The binder covered a largely helical surface of the bacterial ribonuclease VapC, where a hydrophobic patch lay between charged side chains and a loop with two adjacent prolines. All structures and binding effects described here were inferred by computation, not observed experimentally.

Target sequence: MTEPRYLLDSNICIYILDGRGEALRARLETEPPGALVASAISFAEVMRGIAPQDTAGEAGARRLFAAVPVLPFDAVAARAYRTLPFKRARFGRLIAAHALALDLTLVTNDMTDFVDIPGLKLENWT

Starting minibinder, 66 residues: SPDIDRRIEALAALIRYGQTRADYERAQRMLAALKRDGIARRDYNALRFIIRTLRFRVEERERAAQ

Folding the sequences together gives this model.
Amino acid sequence: MTEPRYLLDSNICIYILDGRGEALRARLETEPPGALVASAISFAEVMRGIAPQDTAGEAGARRLFAAVPVLPFDAVAARAYRTLPFKRARFGRLIAAHALALDLTLVTNDMTDFVDIPGLKLENWT
Amino acid sequence: SPDIDRRIEALAALIRYGQTRADYERAQRMLAALKRDGIARRDYNALRFIIRTLRFRVEERERAAQ
């Protein structure tokens, strides 16, 4: 049974859908099913960025998130959010709190947004 | 296109339920054909990503048979 290890941030999910980053794709392909998950916050961000008439975009996102389980953002994650250094309300901070709460490595293309968060495991696969 | 949509669903089903190396090789051929025939970019990229679940399933079954 494969336990989750990596939480993909929103931009990484978008990169997968857009086919951006051959290094990213190669690295993702080495991870077994169940190792890669996403926050409901990332799901919300990705879906918000897909135009209502973009039926192919919606279908692709649905297929992605069937293979990258969307984890609920619950009270445990919310309590972890309180421990983060403050920045103005940013979905990225909620996503980082989620990774902290679950002790998962946050995979992001923007390390500088998160290096100020103590205890957060970070990797950039781009 | 209705033809491409049907082929996408067939490929998705093969990825979900396939068990053998032959299933994986067929899924790869189906994906390549869809790319050639003009599948929408995000559908292609999602299928390309999720086909790995079939690959891992096949590899696990092959290891278990040894």

Most contacts came from the binder's third helix. At the centre, its Phe49 sat among target Ile16, Leu28, Leu36, Leu64 and Val68. Toward one end, binder Arg41 and Arg42 paired with target Asp18, while binder Asp43, along with Glu9 from the first helix, paired with target Arg63. At the other end, binder Phe56 lay along target residues Thr30 to Pro33. This design was the first reference, the best so far against which each step was judged.

The first step, R52L+F56Y, was expected to reduce affinity. Binder Arg52 had hydrogen-bonded to the backbone of target Glu31, which a leucine side chain cannot do, and tyrosine added a hydroxyl to the ring beside the prolines. The variant could not be placed reliably, so its contacts were unknown.

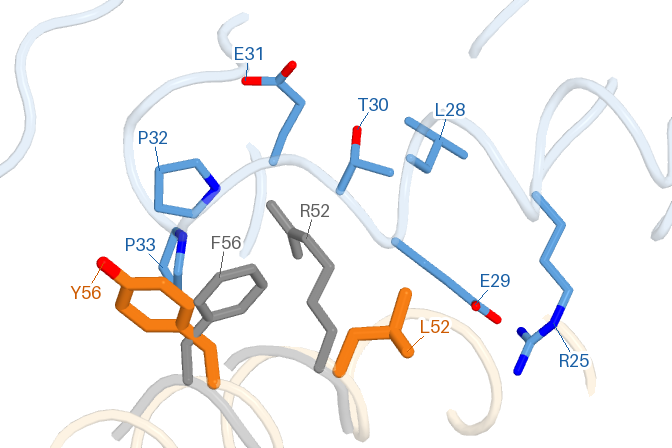
R52L+F56Y near target Glu29 to Pro33, with old side chains in gray, new ones in orange and target residues in blue. The close-ups each come from a single predicted structure, whose polar contacts are dashed; a bond that most other predictions lack is treated as absent in the text.

With R55K+F56L, computed binding went down sharply. Binder Arg55 had reached the backbone of target Glu29. A shorter lysine and a smaller, nonaromatic leucine may together have loosened this end of the helix, though no dependable model emerged to confirm it.

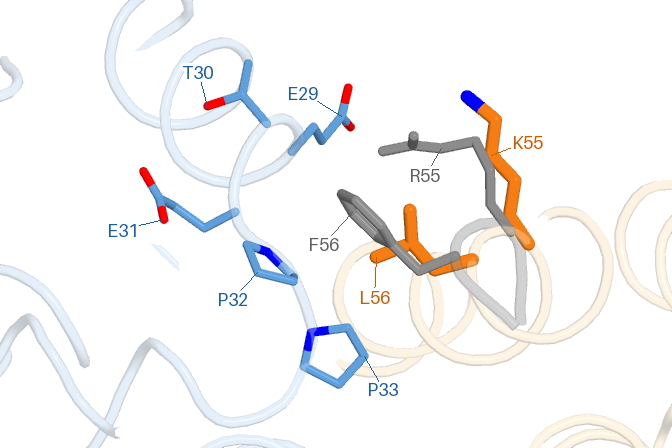
R55K+F56L beside target Glu29 to Pro33.

A46H+I50M was predicted to destabilize the complex severely. Binder Ala46 had rested against target Gly60, and binder Ile50 against target Arg63 and Ala67. The new geometry was uncertain, but alanine facing glycine usually means closely approaching helices, with little room for a histidine ring.

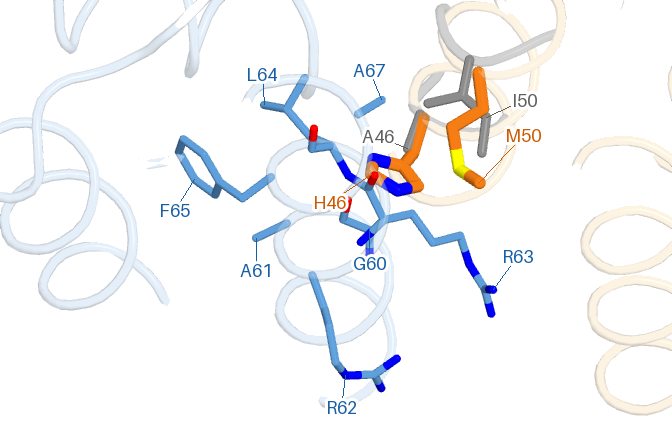
A46H+I50M laid onto the reference pose, near target Gly60, Arg63 and Ala67.

Predicted binding was weaker for D43E+I50Q. Glutamate preserved the charge that had paired with target Arg63, whereas glutamine put a polar amide where isoleucine had made nonpolar contacts. That made glutamine the likelier cause on chemical grounds, although there was no trustworthy structure to check.

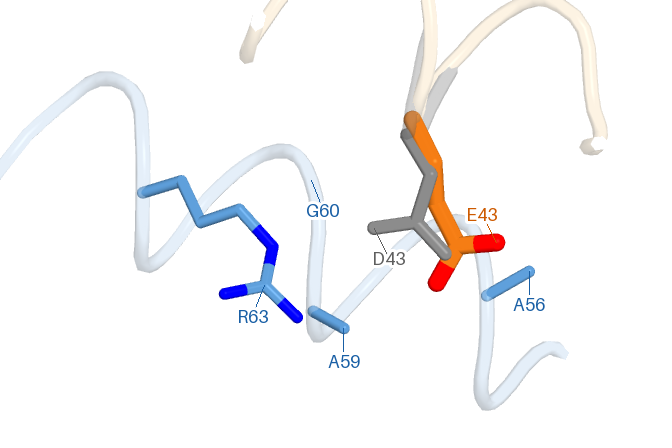
D43E superimposed on the reference pose, with target Ala56, Ala59 and Arg63.

N45F+R48N was expected to hurt considerably. Replacing binder Arg48 removed a positive charge close to target Arg25, but also a side chain that had leaned on it. Phenylalanine, meanwhile, could not reproduce the hydrogen bond from binder Asn45 to the backbone of target Leu17. The variant's placement was unresolved, and any relief of repulsion was apparently outweighed.

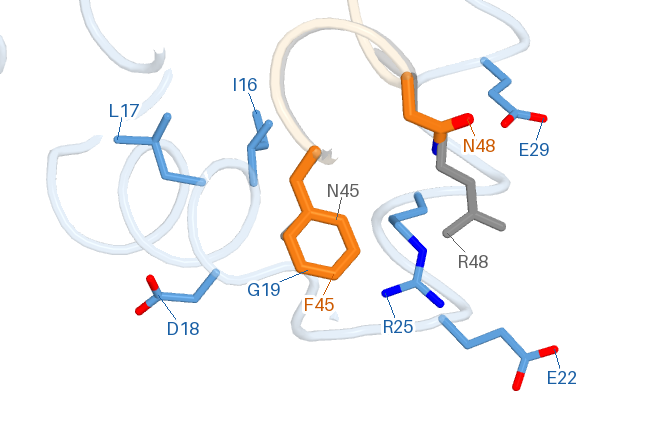
N45F+R48N with target Leu17, Asp18 and Arg25.

For N45S+I50Y, computed binding fell steeply. Serine can form hydrogen bonds but may have been too short to reach target Leu17, and tyrosine may have crowded target Arg63 and Ala67. Without a credible bound model, both ideas remained conjecture.

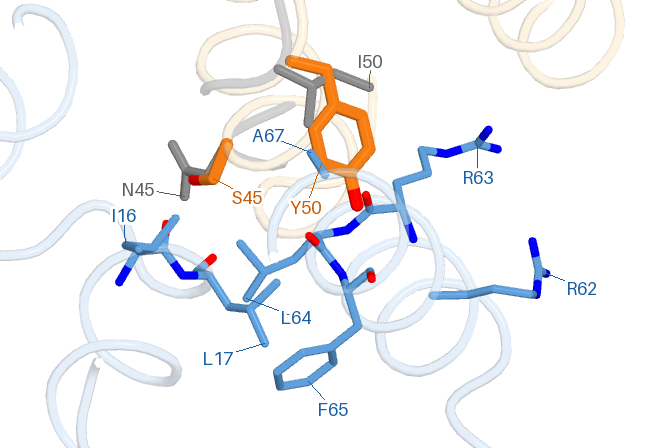
N45S+I50Y overlaid on the reference pose, beside target Leu17, Arg63 and Ala67.

The next step, A46H+R52N, was expected to reduce affinity greatly. Histidine again replaced the alanine opposite target Gly60, while asparagine offered much less reach than arginine toward target Glu31. No clear binding mode was found. Two large losses involving His46 suggested crowding, though neither isolated it.

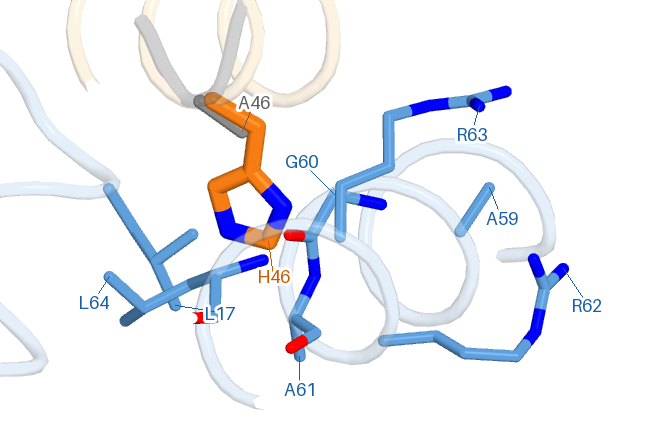
A46H laid onto the reference pose, facing target Gly60, Arg63 and Leu64.

A12E+F56Q gave much weaker predicted binding. Binder Ala12, in the first helix, had made no persistent contact with the target, so the obvious loss was the aromatic ring against the proline loop. The complex was poorly defined, however, and an effect of the added charge could not be excluded.

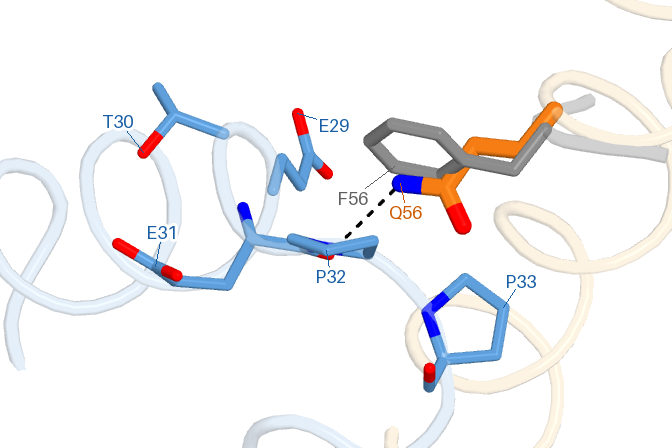
F56Q next to target Thr30, Glu31, Pro32 and Pro33.

L47A+R52M was predicted to be strongly destabilizing. Alanine removed most of the binder side chain that had lain against target Arg63, and methionine kept some of arginine's length without its hydrogen-bond donors for target Glu31. Either loss could have mattered, and the variant had no settled position.

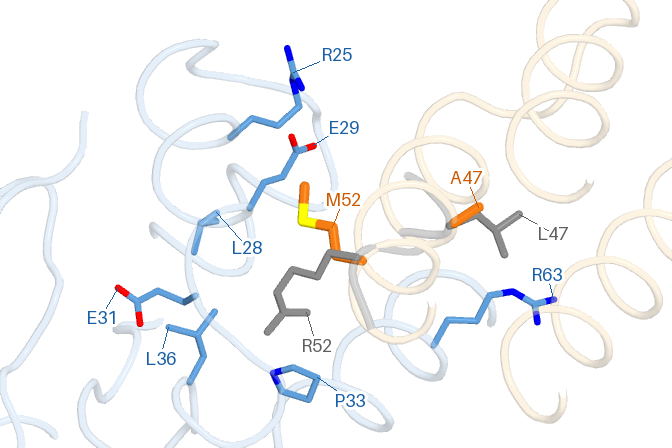
L47A+R52M superimposed on the reference pose, with target Glu29, Glu31 and Arg63.

Computed binding dropped a long way with R42G+R48Q. Binder Arg42 had touched target Leu17 and Gly57 as well as pairing with Asp18. Glycine has no side chain for either job and tends to weaken helices. The new contacts could not be established, but for a second time a pair that neutralized binder Arg48 had lost ground.

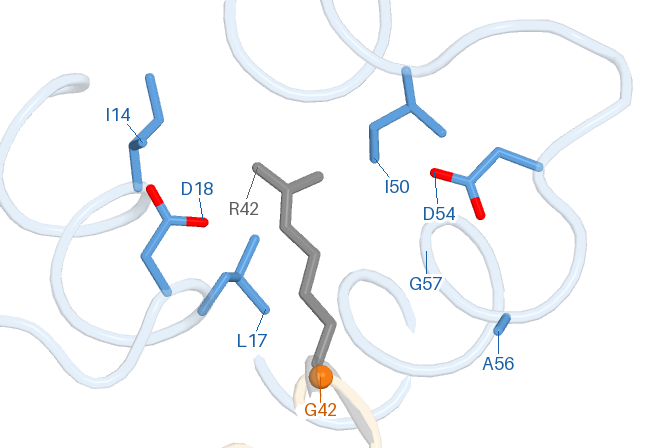
R42G near target Leu17, Asp18 and Gly57.

F49Y+T53R was expected to hurt badly. Binder Phe49 had occupied the hydrophobic centre, where burying a tyrosine hydroxyl would probably be costly. Arginine also brought bulk and positive charge where binder Thr53 had met target Pro33. The modelled arrangement was too uncertain to distinguish these explanations.

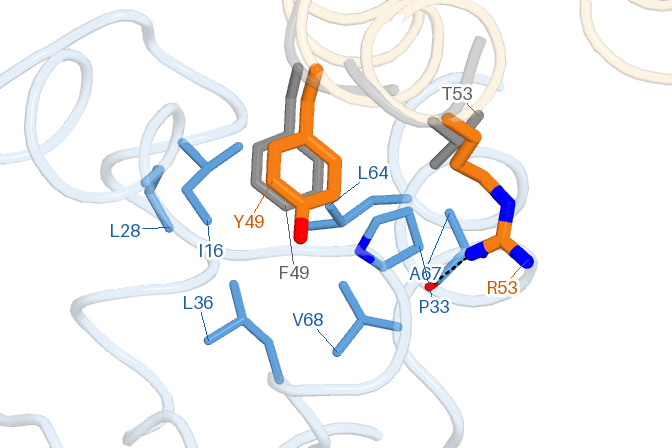
F49Y+T53R among target Ile16, Leu28, Pro33, Leu36, Leu64 and Val68.

D43Q+F56I left predicted binding essentially unchanged. Binder Gln43 traded the salt bridge to target Arg63 for contact with target Ala56 and Ala59, and binder Ala46 now touched Arg63. Binder Ile56 reached only Pro33 of the stretch that phenylalanine had covered. Gains may have offset losses, and in this combination the ring was dispensable. The starting design remained the reference.

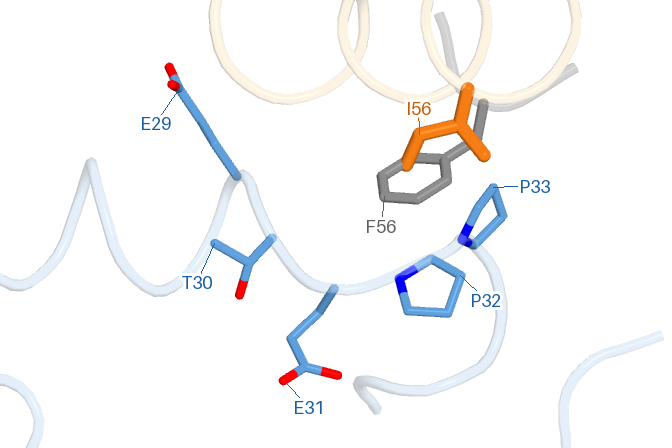
F56I alongside target Thr30 to Pro33.

A12M+F56L was predicted to destabilize the complex. Since binder Ala12 had no stable target partner, reduced coverage of the loop by leucine seemed the simpler explanation. No reliable structure was available to show why this pair fared worse than the preceding one with isoleucine.

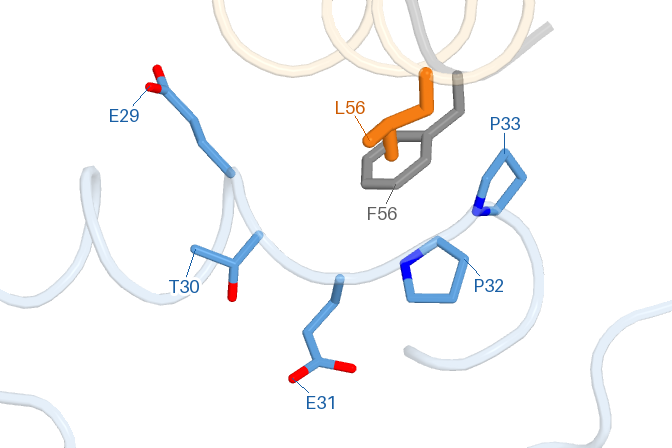
F56L beside target Glu31, Pro32 and Pro33.

With A46Q+I50M, predicted binding was far weaker. Another large residue had replaced the alanine facing target Gly60, and again the binder could not be positioned with confidence. This fitted a tight space, although the flexible methionine may also have filled isoleucine's place poorly.

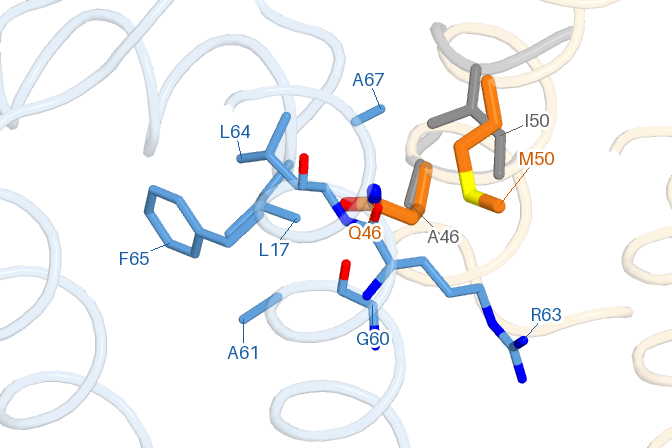
A46Q+I50M overlaid on the reference pose, near target Gly60, Arg63 and Ala67.

R42K+D43E was expected to enhance affinity greatly, and it became the reference. Binder Lys42 kept arginine's contacts with target Leu17 and Gly57 and its salt bridge to Asp18. Binder Glu43, one methylene longer than aspartate, lay against target Ala56 and Ala59 instead of pairing with Arg63, while binder Arg41 lost its hydrogen bond to the backbone of target Asp18. The added packing may have helped, but the contacts did not fully explain so large a gain, and neither substitution was tested alone.

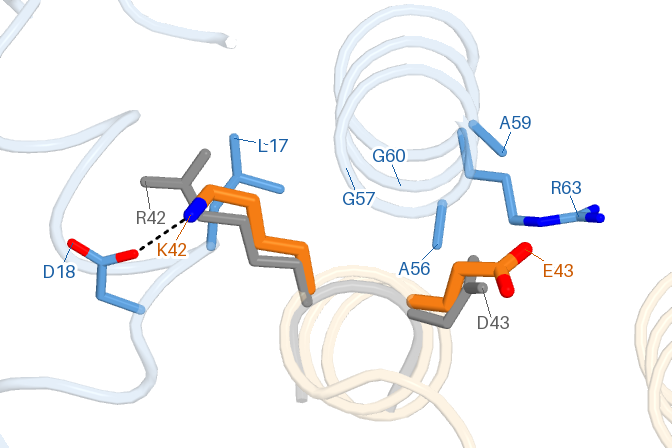
R42K+D43E with target Leu17, Asp18, Ala56, Ala59 and Arg63.

Against this new reference, K42R+L47W made computed binding go down. The restored arginine had the same partners as lysine, and tryptophan met target Arg63 as leucine had. Binder Arg41 regained its backbone hydrogen bond and binder Phe49 reached target Ala67, but binder Glu43 lost target Ala56 and Ala59. This was consistent with the packing on those alanines being useful, without proving it.

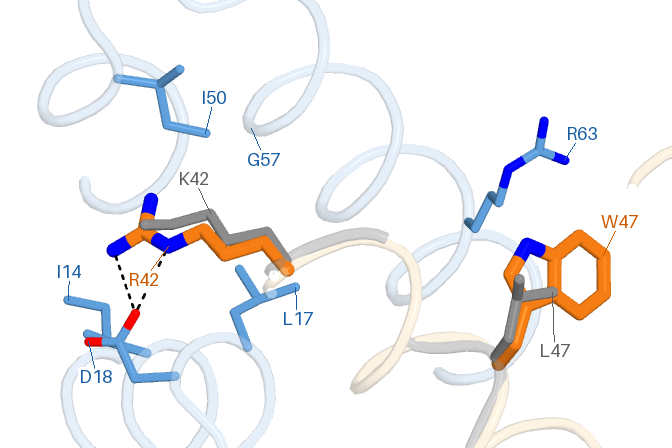
K42R+L47W near target Leu17, Asp18, Gly57 and Arg63.

A large reduction in affinity was expected for N45L+F56I. In the reference, binder Asn45 touched target Leu17 and Gly19 and hydrogen-bonded to the Leu17 backbone. Leucine is similar in size but lacks the amide. Because Ile56 had been tolerated in another pairing, suspicion fell on that missing amide, although the variant gave no interpretable complex.

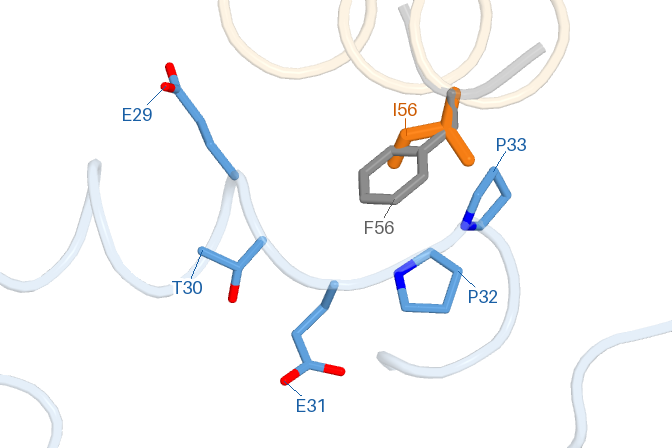
F56I with target Glu29 to Pro33.

R52K+T53D was predicted to stabilize the complex, and both substitutions were carried forward. Binder Lys52 preserved the hydrogen bond to the backbone of target Glu31 and added contact with target Glu29, while binder Asp53 stayed against target Pro33. A flexible, positively charged donor plausibly suited this acidic stretch, but the contribution of the aspartate could not be separated.

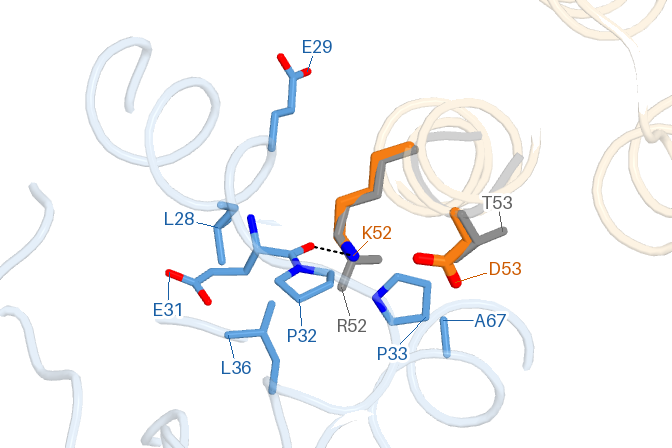
R52K+T53D beside target Glu29, Glu31 and Pro33.

The best design overall therefore carried R42K+D43E+R52K+T53D, with far stronger predicted binding than the start. In its confidently modelled interface, binder Glu43 both touched target Ala56 and Ala59 and formed a salt bridge with Arg63, and binder Asn45 hydrogen-bonded to the backbones of target Leu17 and Asp18.

Final sequence: SPDIDRRIEALAALIRYGQTRADYERAQRMLAALKRDGIARKEYNALRFIIKDLRFRVEERERAAQ

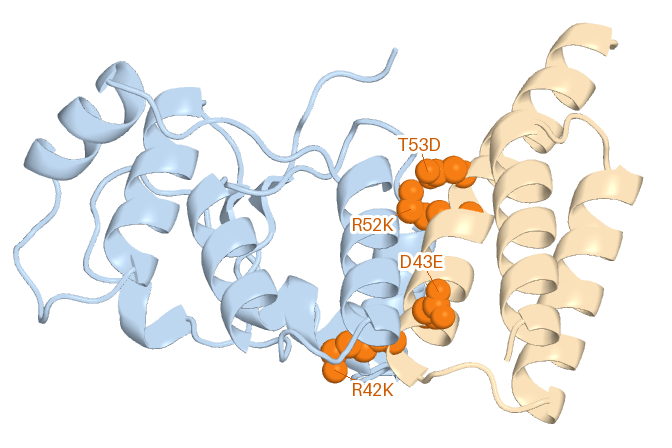
The whole final complex, with the target in pale blue, the binder in pale orange and side chains changed from the start as orange spheres.

Taken together, the predictions favored a binder helix with a closely fitted nonpolar centre: Phe49 in the hydrophobic patch, a small Ala46 opposite target Gly60, and aliphatic Leu47 and Ile50 against target Arg63 and Ala67. Around it they favored polar side chains of suitable reach, with Lys42 beside Arg41 for target Asp18, Glu43 for target Ala56, Ala59 and Arg63, and the Asn45 amide for exposed backbone. At the loop end, the preferred binder combination was Lys52 and Arg55 donating hydrogen bonds to the target backbone, Asp53 against target Pro33, and Phe56 across both prolines, though isoleucine was tolerated there once.

The predictions disfavored variants that enlarged binder Ala46, added a hydroxyl to Phe49, replaced Asn45 or Ile50, or removed the long basic side chain at position 42 or 52. Pairs that neutralized binder Arg48 also fared poorly, despite its proximity to target Arg25. Since every step changed two residues, these preferences were best supported as combinations.